The target is the B12-binding N-terminal domain of monomethylamine corrinoid protein 1 from Methanosarcina mazei: MANQEIFDKLTNAIVTQDIAGCAKLTQEALDAGISPLDIITKGLSPGMKIIGDKFEAAEIFLPQIMMSGKAMSSAMEILTPELEKTKVEGE

The starting binder is an antibody Fv, with a heavy and a light variable domain: VH: QVQLVQSGAEVKKPGASVKVSCKAFGYIFEFFFMHWVRQAPGQGLEWVGWIYPYFGVTNYAQKFQGRVTMTRDTSISTAYMELSRLRSDDTAVYYCARMGQPGQKTDIWGQGTMVTVSS VL: DIQMTQSPSSVSASVGDRVTIACRASESVSNELNWYQQRPGKAPQLLIYAGSKLQSGVPSRFSGSGSGTDFTLTINSLQPEDFATYYCQQSYELPITFGGGTKLEIK

The site is a helical surface of the target, rich in methionine. Met48, Met66, Met72 and Met76 join Ile51, Leu62 and Ile65 to form its greasy part, while Lys70, Ser73 and Glu77 offer polar groups. The antibody meets it almost entirely through the heavy chain, laying the aromatic residues of CDR-H1 and CDR-H2 over the hydrophobic surface and bringing CDR-H3 to the polar residues. Numbering runs sequentially along each chain, without an antibody scheme.

Nothing here is measured: the structures and effects on binding are a model's predictions, best read as plausible guesses. Each mutant is compared with its parent, the best design up to that point.

The first change is heavy Phe31Val, in CDR-H1. The phenylalanine lies against target Met72 and Met76, and its backbone forms a hydrogen bond to target Ser73. The change is predicted to be strongly deleterious, and the model no longer settles on a reliable arrangement of the complex. There are thus no new contacts to read, but a short, branched valine probably cannot cover the methionines as the ring does. The parent stays as it is.

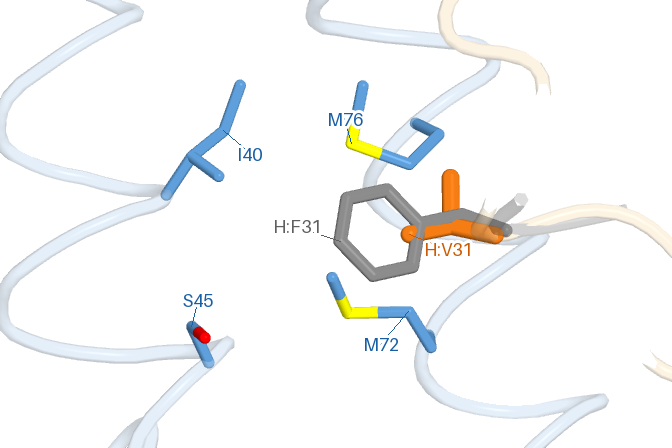
Heavy Phe31Val, with the old side chain in gray, the new one in orange, and target Ile40, Ser45, Met72 and Met76 in blue. Each close-up shows one of several predicted models, with close polar atoms joined by dashes; the description keeps to bonds found in a majority of the models.

Heavy Asp107Ser removes a negative charge from CDR-H3, at a position with no consistent contact with the target. The prediction is strongly beneficial, and this mutant becomes the parent. Serine makes no lasting contact either, and heavy Phe33 loses touch with target Gly69, so the contacts do not explain the gain. One possibility is that the aspartate disfavors the approach of target Glu77, which is hydrogen-bonded to the neighboring heavy Thr106. Another is that serine better suits the shape of the loop.

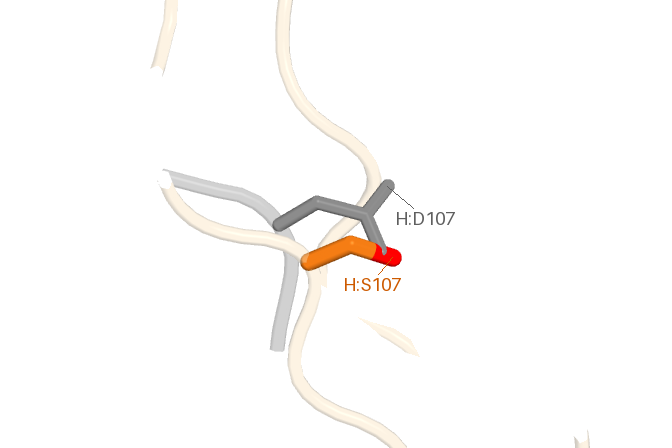
Heavy Asp107Ser, with no target residue near enough to be drawn.

In CDR-H2, heavy Tyr54Phe takes the hydroxyl off a ring that rests on target Met48. This is predicted to be deleterious, so tyrosine stays. The phenylalanine still rests on Met48, and elsewhere heavy Gln101 gains a hydrogen bond to the backbone of target Lys70 while heavy Thr106 settles against target Glu77. None of that accounts for the loss. The hydroxyl may suit a partly exposed position, where the tip of the ring can interact with water.

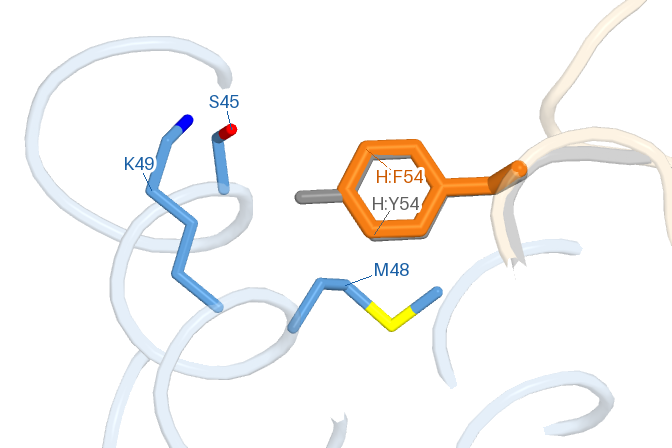
Heavy Tyr54Phe beside target Ser45, Met48 and Lys49.

Next door, heavy Phe55Ile alters a residue nestled among target Met48, Ile51, Gly52 and Ile65. A strongly deleterious effect is predicted, and the change is dropped. Of those partners, isoleucine keeps only Gly52. The wider interface shifts too: heavy Phe32, Phe33 and Trp50 let go of target Glu77, Lys70 and Met66, respectively, and new contacts, including a salt bridge from light Glu32 to target Lys70, do not compensate. A glycine leaves a shallow hollow on a helix, and a flat ring probably spans this one better than a branched chain can.

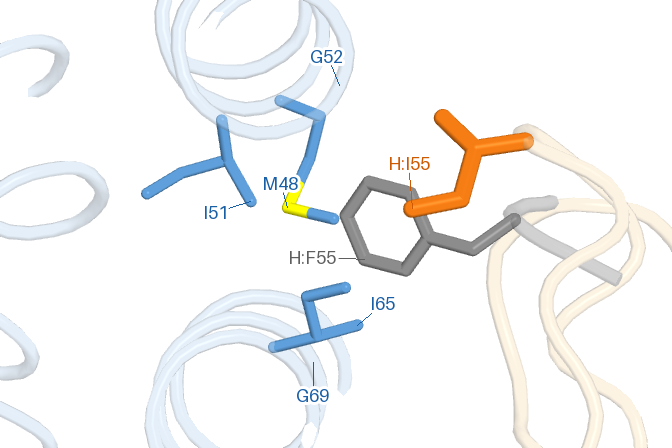
Heavy Phe55Ile among target Met48, Ile51, Gly52, Ile65 and Gly69.

Heavy Phe33Met puts a flexible chain in place of a CDR-H1 ring that contacts target Met66 and Lys70. The mutant is predicted to be deleterious and is set aside. Methionine reaches the same residues, so the difference presumably lies in the quality of the packing. A rigid ring offers a broader face to Met66 and the hydrocarbon stem of Lys70, and it gives up less freedom of movement on binding.

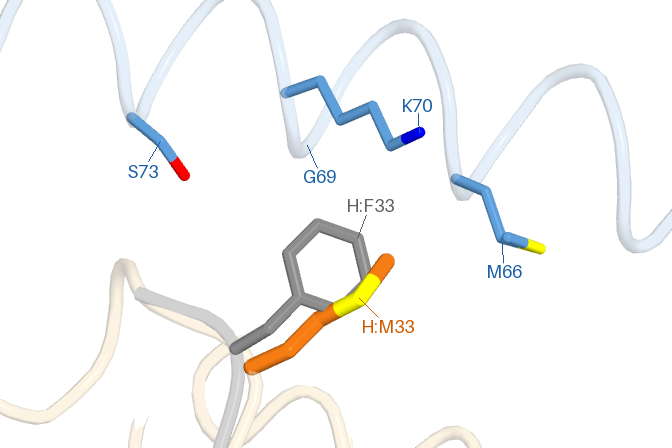
Heavy Phe33Met with target Met66, Gly69, Lys70 and Ser73.

Heavy Tyr54Gln returns to the tyrosine on target Met48, this time keeping a polar tip and removing the ring. It is predicted to be strongly deleterious, and the antibody cannot be placed on the target with confidence. Since phenylalanine costs less here, the ring seems to supply much of the value of tyrosine. Aromatic rings interact favorably with methionine sulfur, and an amide is probably a poor substitute.

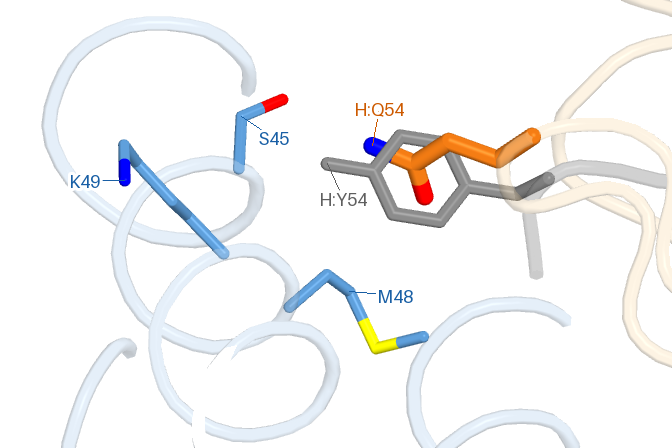
Heavy Tyr54Gln near target Ser45, Met48 and Lys49.

With heavy Phe31His, one aromatic ring replaces another. In the current parent, the phenylalanine touches target Met48 as well as Met72 and Met76, with its backbone bonded to Ser73. The predicted effect is strongly deleterious, and phenylalanine remains. Histidine holds the other contacts but misses Met48, and heavy Tyr52 loses a hydrogen bond to the backbone of target Gly69. New backbone hydrogen bonds from heavy Lys105 and Thr106 to target Glu77 do not make up the difference. The smaller, more polar ring is likely a poor match for a cluster of methionines.

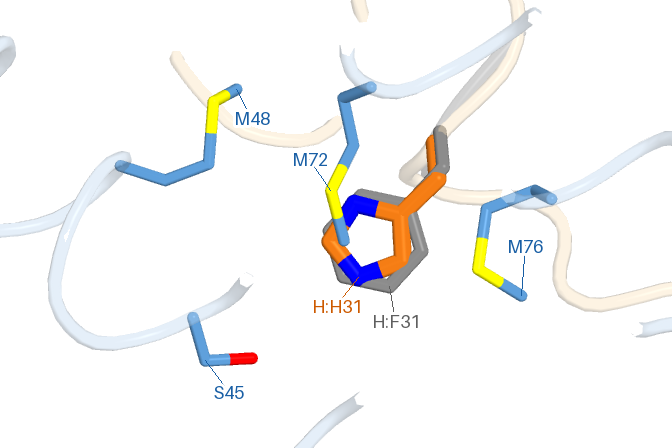
Heavy Phe31His alongside target Ser45, Met48, Met72 and Met76.

Heavy Gly100Pro swaps the most flexible residue for the most constrained, at a CDR-H3 position that makes no stable contact with the target. This change is predicted to be beneficial, and it joins heavy Ser107 in the parent. Proline does not engage the target either, and the other contacts are unchanged. A plausible reading is that it stiffens the loop in a shape suited to binding, so that less order has to be imposed when the complex forms.

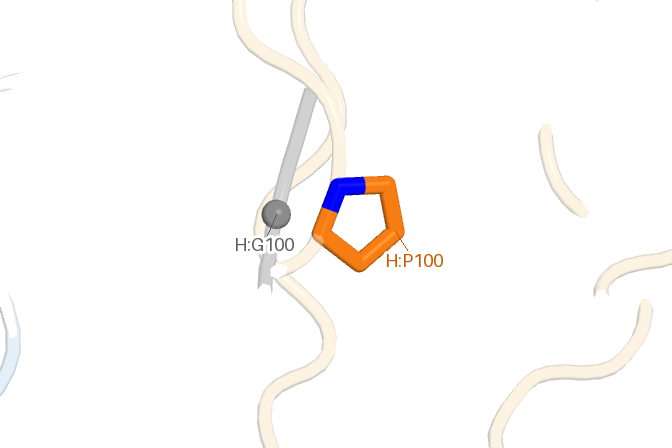
Heavy Gly100Pro, with no target residue within drawing range.

Heavy Tyr52Asn shortens a CDR-H2 residue that lies against target Met48 and Gly69 and hydrogen-bonds to the backbone of that glycine. The model predicts a strongly deleterious result and gives no trustworthy structure for the complex, so the parent keeps its tyrosine. Asparagine can form hydrogen bonds, but it is probably too short to reach the same backbone, and it has no ring to lay on the methionine.

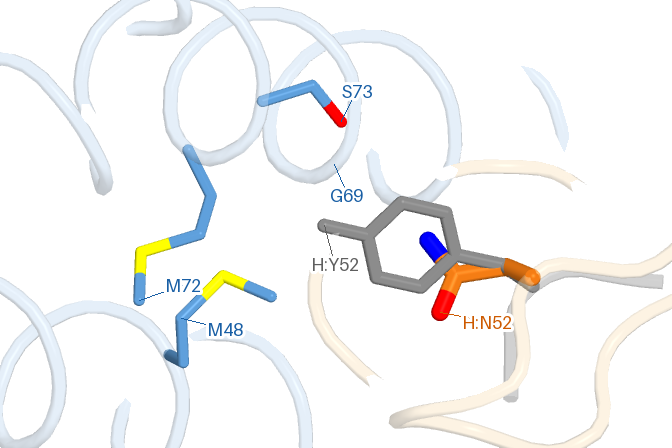
Heavy Tyr52Asn with target Met48, Gly69, Met72 and Ser73.

Heavy Phe31Ile offers an aliphatic side chain to target Met48, Met72 and Met76 in place of the ring that covers them. It is predicted to be strongly deleterious and is not kept. As with valine, no dependable binding arrangement emerges. Hydrophobicity alone appears insufficient here, perhaps because both residues branch close to the backbone and lack the reach of phenylalanine.

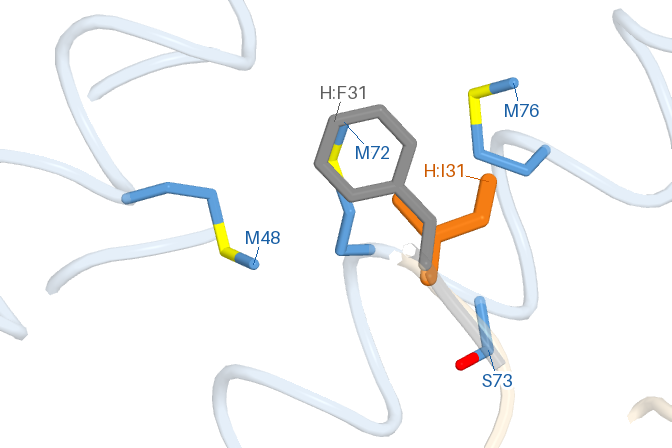
Heavy Phe31Ile, laid onto the parent's pose, with target Met48, Met72, Ser73 and Met76.

At the base of CDR-H3, heavy Arg98Asp reverses the charge of a residue that forms a salt bridge with target Glu77. The reversal is predicted to be deleterious, leaving arginine in place. Aspartate finds no steady partner on the target. Heavy Phe31 also loses target Met48 and heavy Asn59 loses target Leu62, although the backbone of heavy Lys105 picks up a hydrogen bond to Glu77. The likely cost is the broken salt bridge, perhaps compounded by repulsion between the acids.

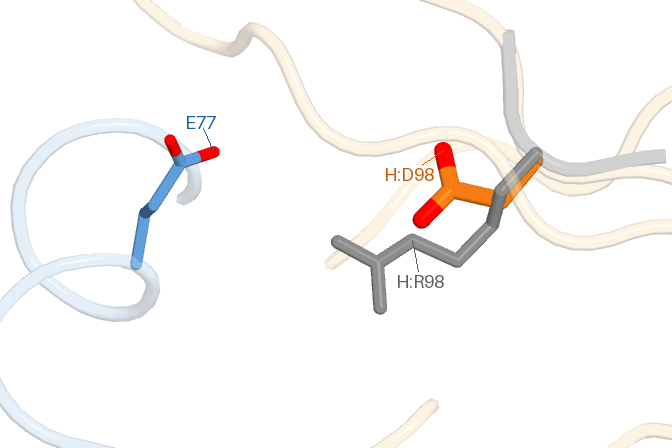
Heavy Arg98Asp and target Glu77.

Over in CDR-L3, light Leu94Asp puts an acid where a leucine just grazes target Met66. The effect is predicted to be beneficial, and the mutant takes over as parent, carrying heavy Ser107 and Pro100 with it. Aspartate grazes Met66 just as lightly, so the contacts offer no explanation. The leucine may bury too little surface to be useful, making a water-friendly residue a better fit for the edge of the interface.

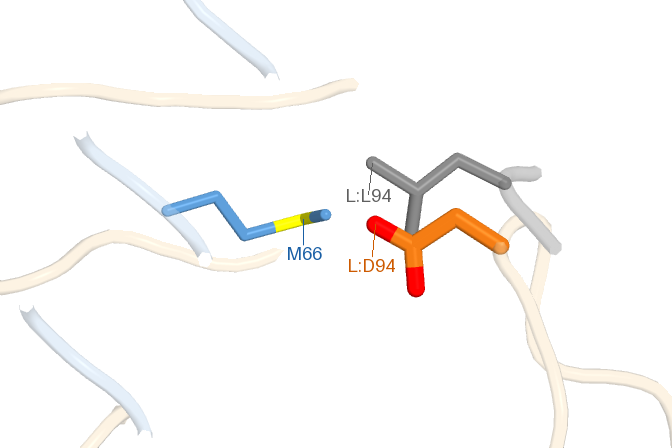
Light Leu94Asp next to target Met66.

Heavy Phe31Met tries a long, unbranched side chain where the ring meets target Met48, Met72 and Met76. This mutant is predicted to be deleterious, and the parent stands. Methionine retains Met72, Met76 and the backbone hydrogen bond to target Ser73, but not Met48. Heavy Ile28 slips off Met76 and heavy Tyr52 loses its bond to target Gly69, while heavy Gln101 gains one to target Ser74. The penalty is milder than those of valine, isoleucine or histidine against their own parents, which suggests that length and hydrophobicity together recover part of what phenylalanine provides.

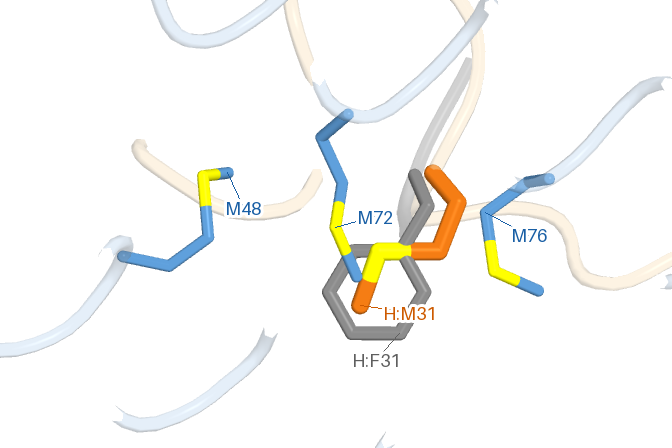
Heavy Phe31Met among target Met48, Met72 and Met76.

Heavy Asn59Asp turns an amide into an acid at a CDR-H2 position that touches target Leu62. The change is predicted to be neutral and is not carried forward. Aspartate touches Leu62 as well. The two side chains have nearly the same shape, and this contact probably depends more on that shape than on charge.

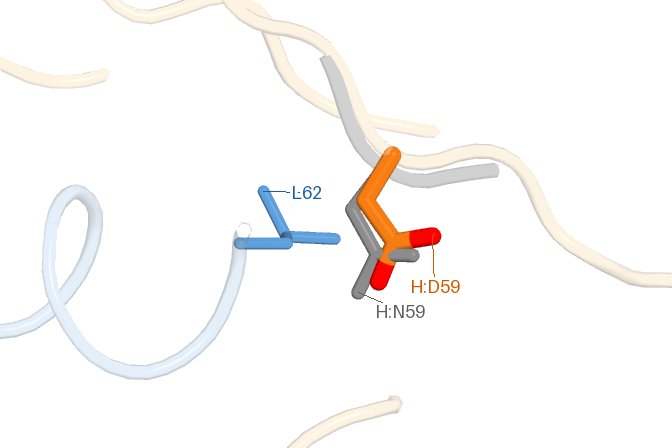
Heavy Asn59Asp beside target Leu62.

Heavy Tyr54Asp brings the same acid to the position whose ring sits on target Met48. Here the prediction is strongly deleterious, and tyrosine is retained. Aspartate only brushes the methionine. As with glutamine, the missing ring is the likely problem, and holding a charge beside a greasy side chain may add to the cost.

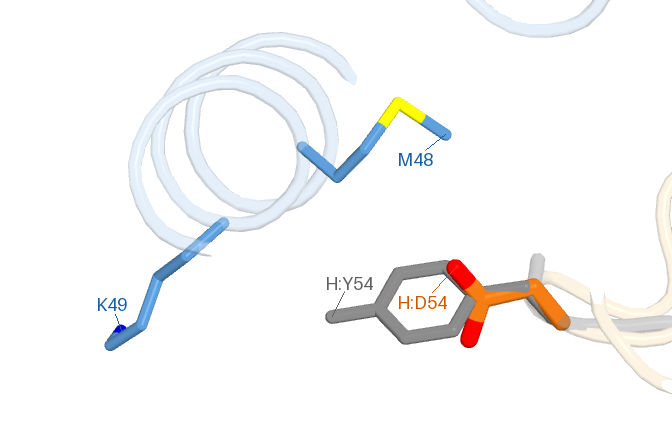
Heavy Tyr54Asp near target Met48 and Lys49.

In CDR-H3, heavy Gln101Glu adds a negative charge to a residue that leans on target Lys70 and hydrogen-bonds to target Ser73. The predicted outcome is neutral, so glutamine stays. Glutamate loses the hydrogen bond and makes only glancing contact with the lysine, with no salt bridge. A loose attraction between the charges may offset the lost contacts, or those contacts may simply be worth little.

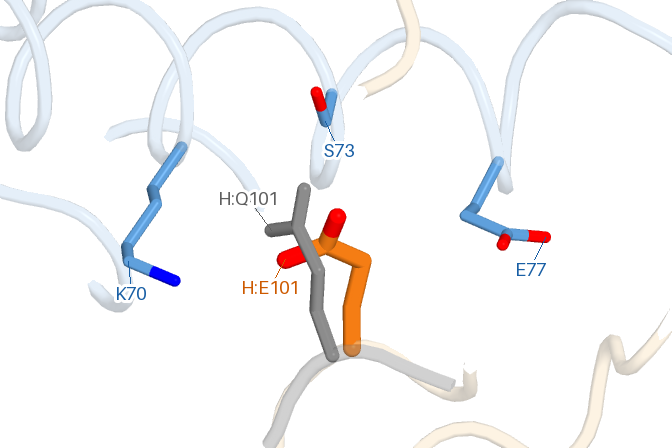
Heavy Gln101Glu with target Lys70, Ser73 and Glu77.

Heavy Phe55Met places a flexible chain where the ring sits among target Met48, Ile51, Gly52 and Ile65. It is predicted to be strongly deleterious and is discarded. Methionine reaches the large hydrophobic residues but misses Gly52, and heavy Tyr52 loses its hydrogen bond to the backbone of target Gly69. Isoleucine shows the opposite pattern, keeping only Gly52. Of the residues tried, only phenylalanine seems able to cover both the floor and the rim of this hollow.

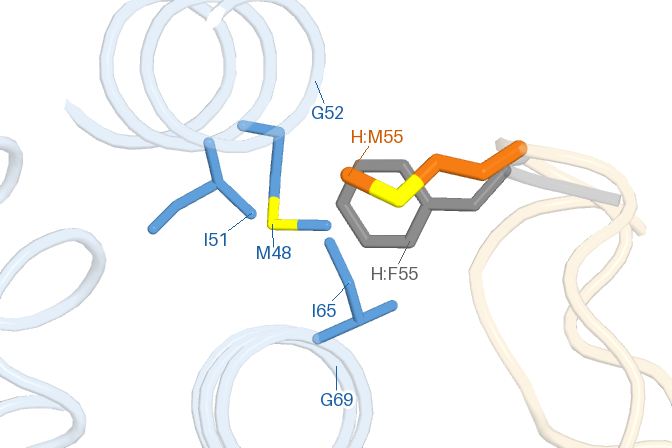
Heavy Phe55Met among target Met48, Ile51, Gly52, Ile65 and Gly69.

The best design of the series combines heavy Asp107Ser, heavy Gly100Pro and light Leu94Asp: VH: QVQLVQSGAEVKKPGASVKVSCKAFGYIFEFFFMHWVRQAPGQGLEWVGWIYPYFGVTNYAQKFQGRVTMTRDTSISTAYMELSRLRSDDTAVYYCARMPQPGQKTSIWGQGTMVTVSS VL: DIQMTQSPSSVSASVGDRVTIACRASESVSNELNWYQQRPGKAPQLLIYAGSKLQSGVPSRFSGSGSGTDFTLTINSLQPEDFATYYCQQSYEDPITFGGGTKLEIK

Together these changes are predicted to be strongly beneficial relative to the start, and the interface is modelled with confidence.

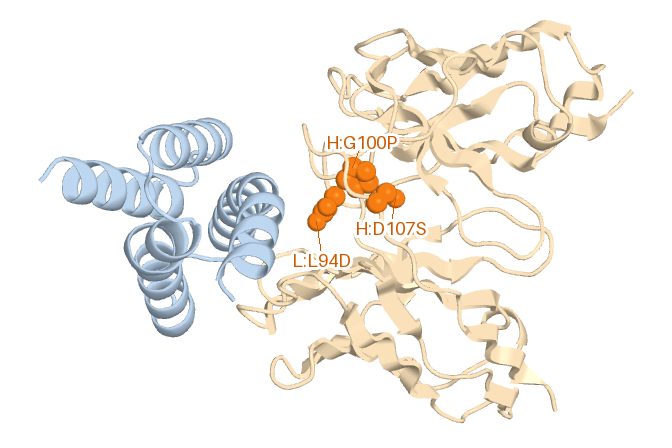
The whole final complex, with the target in pale blue, the binder in pale orange, and the side chains that differ from the start as orange spheres.

What the predictions favor against this target is aromatic packing on its methionine-rich helices. Heavy Phe31, Tyr52, Tyr54 and Phe55 surround target Met48, with Phe31 extending to target Met72 and Met76, Tyr52 bonding to the backbone of target Gly69, and Phe55 covering target Gly52. Heavy Phe33 adds a ring over target Met66 and Lys70. Every replacement tried at these positions is predicted to weaken binding. Branched aliphatic and smaller polar side chains fare especially badly where tried, methionine is no full substitute for a ring, and heavy position 54 prefers tyrosine even to phenylalanine.

On the polar side, the predictions favor keeping heavy Arg98 opposite target Glu77 and avoiding aspartate at heavy positions 98 and 107. Acids are tolerated at heavy positions 59 and 101, with no predicted gain. The gains come from residues that touch the target little or not at all, so the favored design leaves the aromatic core intact and supports it with serine at heavy 107, proline at heavy 100 and aspartate at light 94.